# Mutating a minibinder against a Campylobacter DUF4156 domain protein

The target is a DUF4156 domain protein from Campylobacter.

Target sequence: MLLFSACSTTSIPLNPKAQGIAISDNIDKTCKLVGNVSGLDKNAGMSAVKSNSELKMNAYNDLRNKSVKFGTDVKLKIKDEKCDVIITGFFTSERKEIDCWQLDSTKVTLVSAYYVFADVYDCE

Starting binder sequence: QVEFESEEERERVLKKYERVSGMAERMIARLKKLIKKGVDVELSEEYLSLIKEYLEEARANPYDVDILDRLQQLIHFAILDFKGYQ

Here is the predicted structure of the unmutated complex.
Amino acid sequence: MLLFSACSTTSIPLNPKAQGIAISDNIDKTCKLVGNVSGLDKNAGMSAVKSNSELKMNAYNDLRNKSVKFGTDVKLKIKDEKCDVIITGFFTSERKEIDCWQLDSTKVTLVSAYYVFADVYDCE
Amino acid sequence: QVEFESEEERERVLKKYERVSGMAERMIARLKKLIKKGVDVELSEEYLSLIKEYLEEARANPYDVDILDRLQQLIHFAILDFKGYQ
Repeated sequence: MLLFSACSTTSIPLNPKAQGIAISDNIDKTCKLVGNVSGLDKNAGMSAVKSNSELKMNAYNDLRNKSVKFGTDVKLKIKDEKCDVIITGFFTSERKEIDCWQLDSTKVTLVSAYYVFADVYDCE
Repeated sequence: QVEFESEEERERVLKKYERVSGMAERMIARLKKLIKKGVDVELSEEYLSLIKEYLEEARANPYDVDILDRLQQLIHFAILDFKGYQ
């Protein structure tokens, strides 16, 4: 029998084939750029709400999973992180795209999507 | 078991708890009113059940930012679904 909290959460587990794919700020200059990739997770609605940290984790897992097509040991350099938010005002609501680092500074925000973008490097 | 880097961070999370729990209580009251009016009763009852559950978890864990985030997201979904029934 599934626990109630488990039924209300949608996760993106890391594919075992992606375990060797590392995210790095420092890419060796001998590495070859072989592509680009994005990862995504969304808050789908009231039945599957996720925290900001859960959205980020899932988007990063999605990113690494999609990178497997370039090789099981490629390295990823993050280019950007964008978040779709809904800002609810007194009489209005507005959809916006913001940099995800701004989420901590926003008091009234529904995060509808977390996008992460990376360049893919082959370092062999 | 939540560790904070500073007293300022701890106070910020507590203020978030107070704001979000207050929003939850007000939304619960509004959903009960919508149900009495017969406004989208099935959806209203579903939100009521979920928000009560998440609020209870938040009250038990007022410094757990993940729980507070989920409750806040749930409340905002309710706001969007019922925006026309002010």

Every structure and outcome here is a computed prediction, and none has been measured.

## Design 1

How do E46R and Q73Y together affect recognition of the target?

Result: Predicted recognition suffers greatly relative to the template, the best design so far, which is currently the starting binder. In the template, binder E46 touches target M46, while binder Q73 lies against target V49 and L110 and hydrogen bonds to the V111 backbone. The mutant cannot be placed reliably on the target, and the pair alone does not show which mutation is responsible.

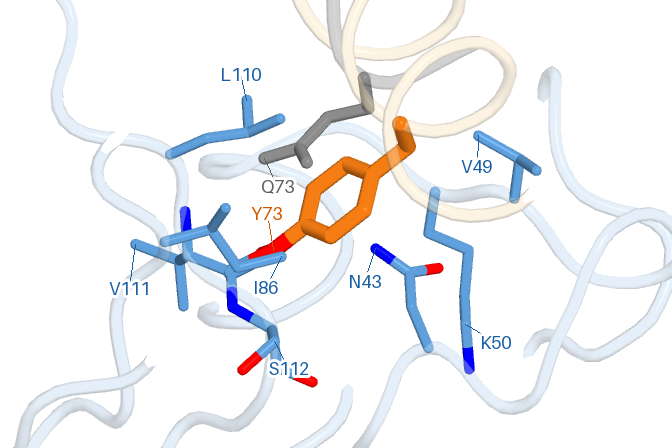
Q73Y near target V49, L110 and V111, with the old side chain gray, the new one orange and target residues blue. The close-ups each come from a single predicted structure, whose polar contacts are dashed; only those that persist from model to model count as bonds in the text.

## Design 2

Would ordering Y47L give me a better binder than I have now?

Result: No, it is predicted to be a far worse binder. Y47, on the binder's second helix, rests against target M46, and with leucine there the binding mode is uncertain. Methionine sulfur often interacts favorably with aromatic rings, which leucine may be unable to replace.

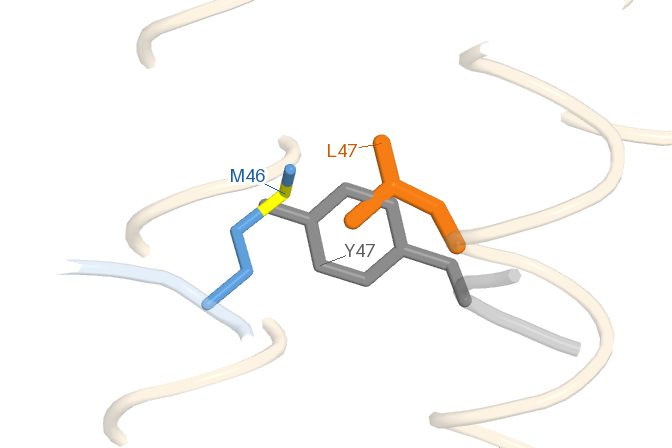
Y47L beside target M46.

## Design 3

If a variant with Y54F and L74F were built, would it beat the template at binding?

Result: Probably not; it is expected to fall short. Binder Y54 contacts target V49, and binder L74 contacts target M46. The mutations remove a hydroxyl from the first and add bulk to the second, but without a dependable model of the complex their effects remain unclear.

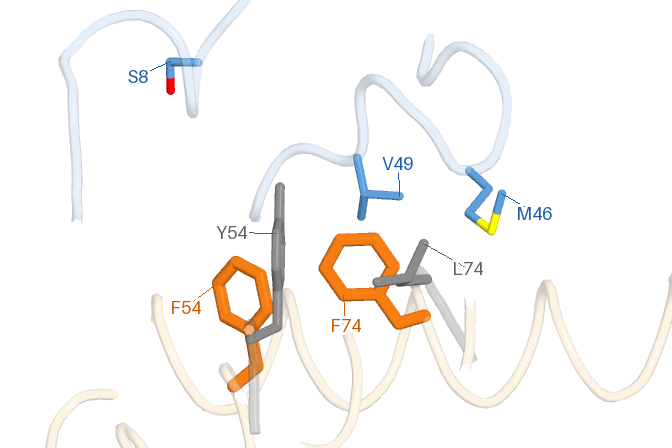
Y54F and L74F with target S8, M46 and V49.

## Design 4

What is the expected affinity change for R70F?

Result: A large predicted decrease. R70, on the binder's third helix, lies along target K50 and S51 and forms a salt bridge with target E54. Phenylalanine cannot pair with that negative charge, which may be why the mutant finds no clear position on the target.

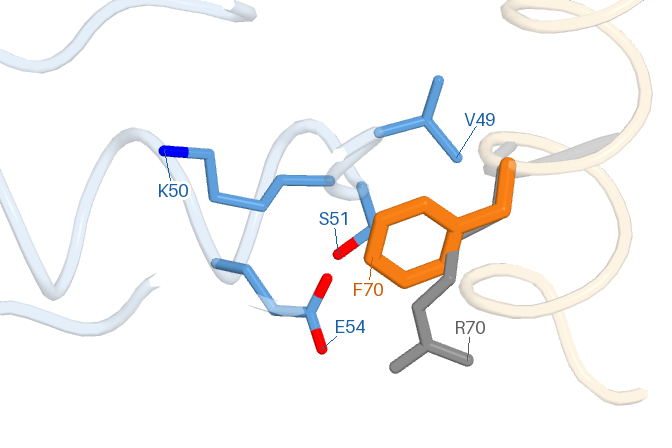
R70F laid onto the template's pose, near target K50, S51 and E54.

## Design 5

Could you help me understand what Q73Y alone does to recognition?

Result: Modelled recognition suffers badly. The mutation replaces the glutamine that hydrogen bonds to the target V111 backbone with a large, rigid ring, and no trustworthy complex emerges. In this template Q73Y is harmful by itself, so it could account for the outcome of design 1.

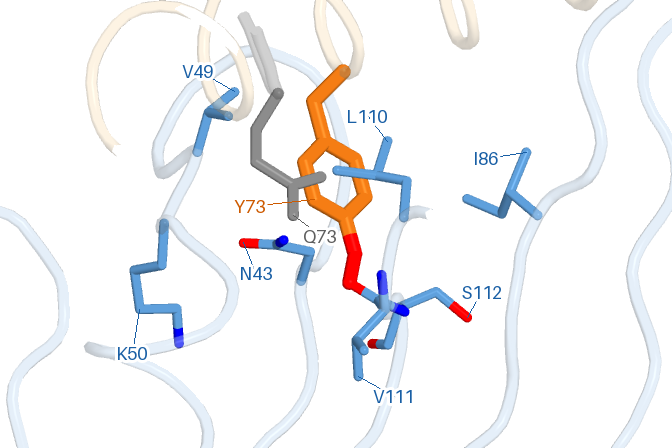
Q73Y among target V49, K50, L110 and V111.

## Design 6

Would ordering E46I with R70S give me a better binder?

Result: No, the prediction is a much worse one. Isoleucine replaces the binder glutamate beside target M46, while serine, short and uncharged, cannot reproduce the salt bridge to target E54. The new contacts are uncertain, but design 4 makes the missing arginine a plausible cause.

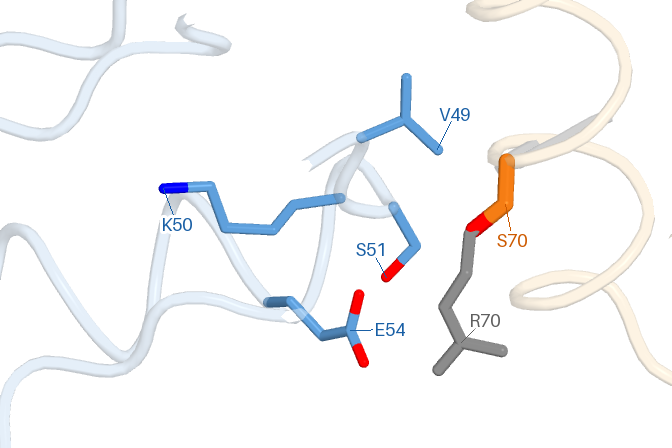
R70S overlaid on the template's pose, with target K50, S51 and E54.

## Design 7

Assuming a variant with E53F and H76Q were built, would it outdo the template?

Result: Probably not; its computed binding is weaker. Binder E53 has no consistent contact with the target, whereas binder H76 sits against target V108, T109 and L110. That makes H76Q the likelier cause, though the mutations are not separated and the mutant's placement is unresolved.

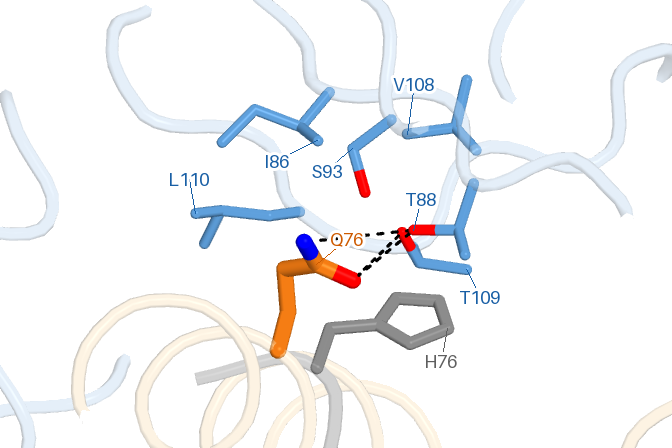
H76Q near target T88, V108, T109 and L110.

## Design 8

What affinity change is expected from Y54F with F77L?

Result: A predicted decrease. Binder Y54 touches target V49, and binder F77 spans target N43, G45, V49 and L110. Leucine may cover that patch less fully, but there is no reliable structure to confirm it, and Y54F, shared with design 3, could also contribute.

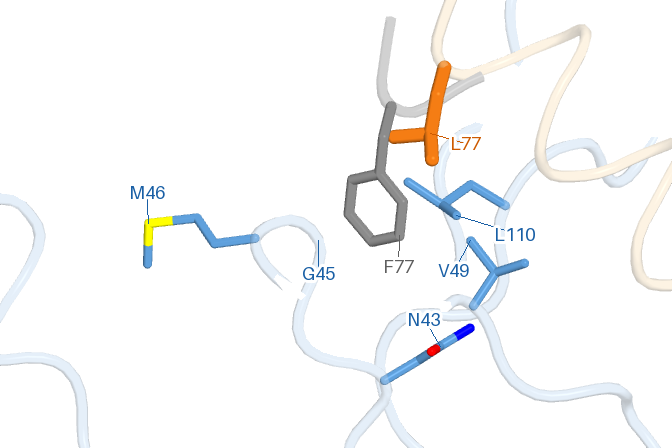
F77L with target N43, G45, V49 and L110.

## Design 9

What effect does F77N have on how well the binder recognises the target?

Result: Predicted recognition suffers severely. A small polar amide replaces the ring that lies against target V49 and L110, leaving no well-defined complex. These nonpolar neighbors probably need a large hydrophobic partner.

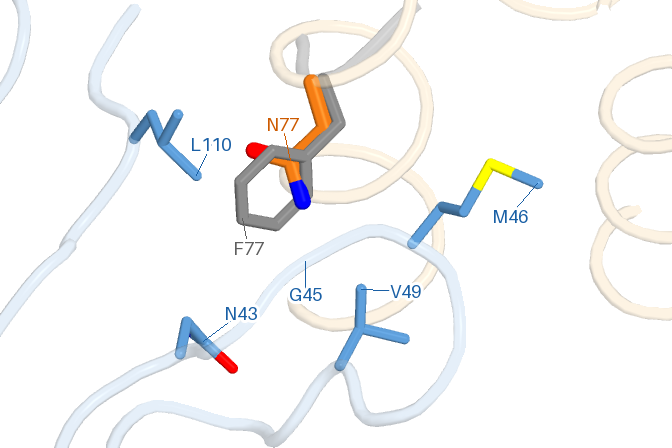
F77N superimposed on the template's pose, near target N43, G45, V49 and L110.

## Design 10

Would I get a better binder by ordering E46R with H76M?

Result: Yes, it is predicted to be better, and both mutations join the template. Binder R46 touches target M46, as the glutamate does. Binder M76 keeps the contacts with target T109 and L110 and trades V108 for T88, while binder L43 loses touch with target M46. Flexible, nonpolar methionine may fit these target strands better than histidine, although this comparison cannot divide the credit.

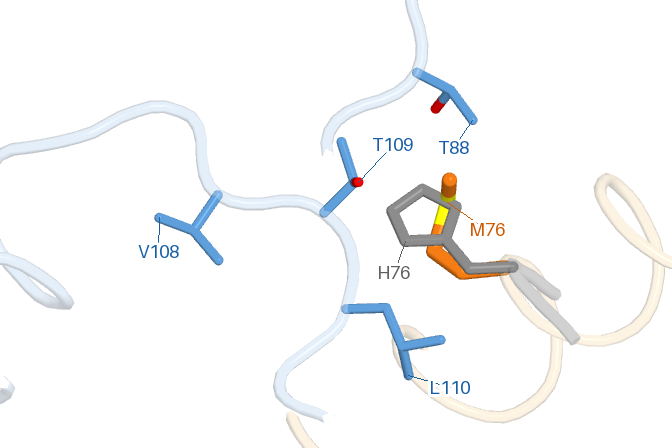
H76M with target T88, V108, T109 and L110.

## Design 11

If F77M were built, would it beat the template at binding?

Result: Probably not; it falls short in the prediction. Binder M77 retains target G45, V49 and L110 and reaches M46, but gives up N43 and A44. Binder L50 gains contact with target M46, while binder D69 loses its hydrogen bond to the target N52 backbone. Hydrophobicity alone seems insufficient here, so the ring's shape may matter.

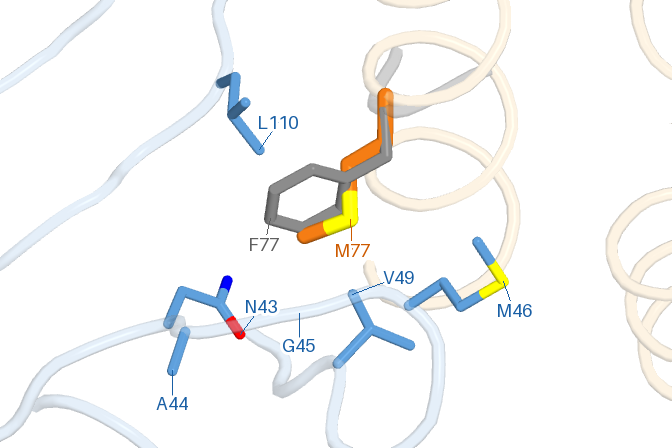
F77M among target N43, A44, G45, M46, V49 and L110.

## Design 12

What is the expected affinity change for L74K with M76F?

Result: A steep predicted drop, with no convincing bound arrangement. Lysine puts a charge where binder L74 meets the nonpolar target M46, and phenylalanine puts a rigid ring where binder M76 meets target T88, T109 and L110. Either could be responsible.

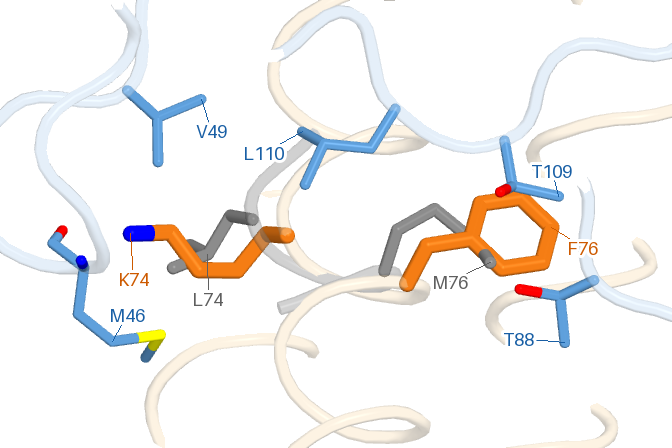
L74K and M76F near target M46, V49, T88, T109 and L110.

## Design 13

How does Y47W affect recognition of the target?

Result: Computed recognition suffers greatly. Tryptophan keeps an aromatic side chain at the position facing target M46, yet the binder can no longer be positioned with confidence. Taken with Y47L, this suggests that the site depends on tyrosine's particular size or its hydroxyl.

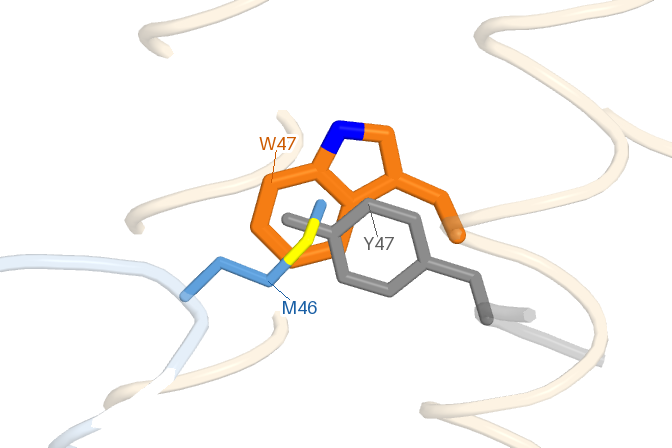
Y47W next to target M46.

## Design 14

Would ordering R70K with M76R improve on my current binder?

Result: No, predicted binding is far worse, and the new contacts cannot be established. Lysine keeps the charge of binder R70 but has a shorter reach toward target E54, while M76R introduces a charge at the position facing target L110. The pairing leaves open whether lysine alone would be tolerated.

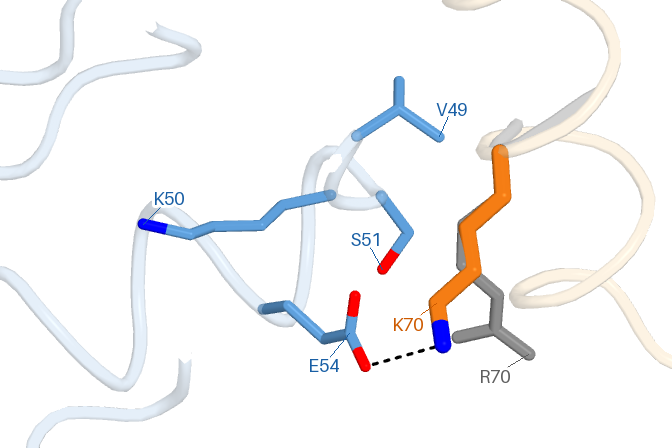
R70K with target V49, K50, S51 and E54.

## Design 15

Assuming M76N were built, would it bind better than the template?

Result: Probably not; it is expected to fall far short. Binder N76 touches target T109 and hydrogen bonds to its backbone, but loses target T88 and L110. Binder L50 gains contact with target M46. These gains apparently do not repay the loss of methionine's longer nonpolar surface.

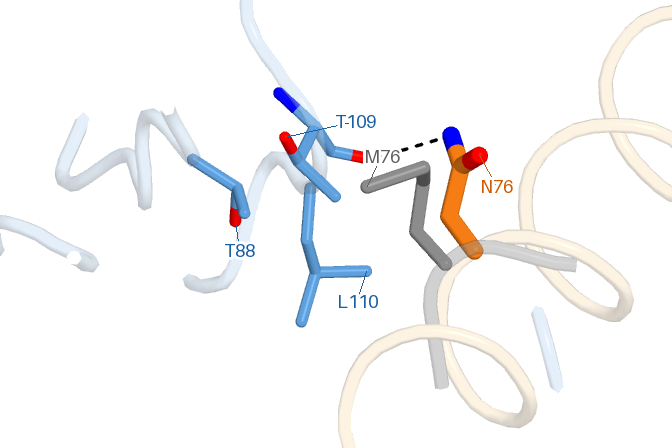
M76N beside target T88, T109 and L110.

## Design 16

What change in affinity should I expect from D66T?

Result: A large computed decrease. Binder D66 touches and hydrogen bonds to target S51, whereas T66 touches target E54 instead. Binder D69 and Q73 lose their hydrogen bonds to the target backbone at N52 and V111, and binder R70 loses target V49, although binder K83 gains a bond to the target G89 backbone. The aspartate may help align the whole helix.

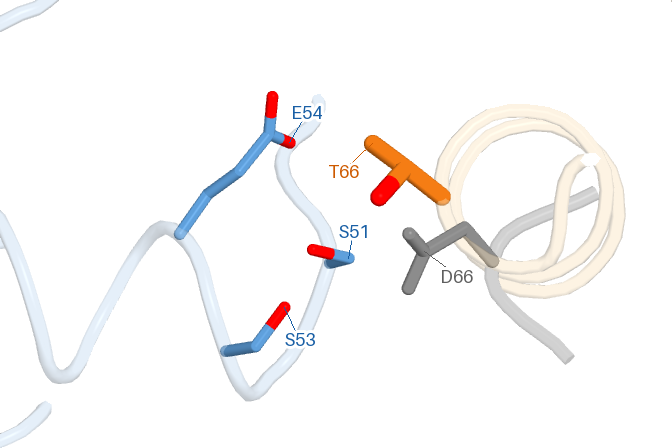
D66T near target S51, S53 and E54.

## Design 17

What does Q73Y do to recognition in the current template?

Result: Predicted recognition improves greatly, and the mutation joins the template. Binder Y73 gives up glutamine's contact with target V49 and its bond to the V111 backbone. It instead hydrogen bonds to target N52 and lies along T109, L110 and V111. Binder Y54 and L80 lose their respective contacts with target V49 and I86.

The same mutation fares badly in designs 1 and 5. Design 1 differs from this one only in having H76, so methionine at that position, about a helical turn away, appears to let the tyrosine settle against the target strand.

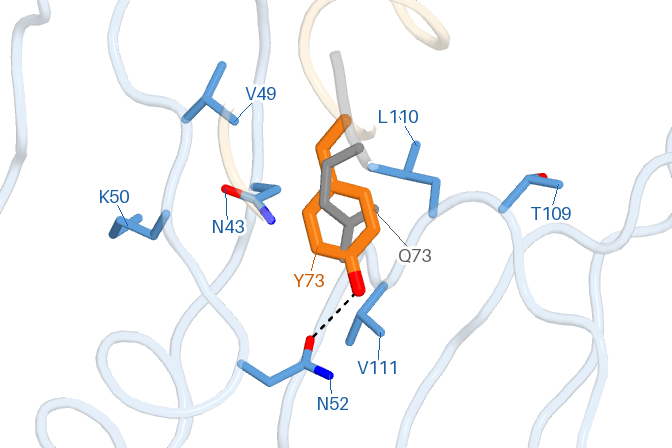
Q73Y with target V49, N52, T109, L110 and V111.

## Design 18

Would ordering D66T on this template give me a better binder?

Result: No, it is again predicted to be far worse. Binder T66 touches target S51 but lacks aspartate's hydrogen bond to it. Binder R70 loses target V49, and binder Q72 loses its bond to the target V108 backbone. Both D66T designs lack the bond to target S51, which suggests that it steadies the neighboring contacts.

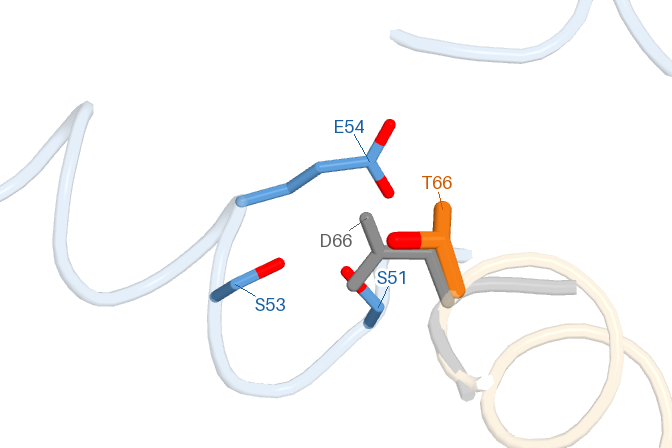
D66T alongside target S51, S53 and E54.

## Which design is best overall?

Design 17 carries E46R, Q73Y and H76M. It is predicted to bind far better than the starting binder, and its interface is modelled with confidence.

Final sequence: QVEFESEEERERVLKKYERVSGMAERMIARLKKLIKKGVDVELSERYLSLIKEYLEEARANPYDVDILDRLQYLIMFAILDFKGYQ

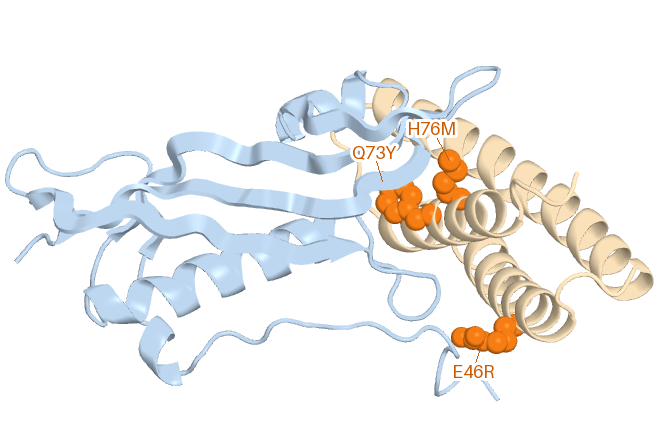
The whole final complex, with the target pale blue, the binder pale orange and the side chains changed by E46R, Q73Y and H76M as orange spheres.

## What does this target want from a binder?

The predictions favor an interface carried mainly by the binder's third helix. Its polar part uses D66 to hydrogen bond with target S51, D69 to bond with the target N52 backbone, and positively charged R70 to pair with target E54. Binder Q72 adds bonds to the target backbone at V108 and T109, though neither it nor D69 is tested by mutation.

Further along, the predictions favor larger, less polar side chains: tyrosine at binder position 73 together with methionine at 76 against the target strand around L110, and phenylalanine at 77 between target G45, V49 and L110. Binder R46, Y47 and L74 gather around target M46, with tyrosine preferred at 47 over leucine or tryptophan.

They disfavor threonine at binder position 66, removing the charge at 70, small polar residues at 76 or 77, and losing the ring at 77. They also disfavor Y73 alongside H76, so those two binder positions are best chosen together.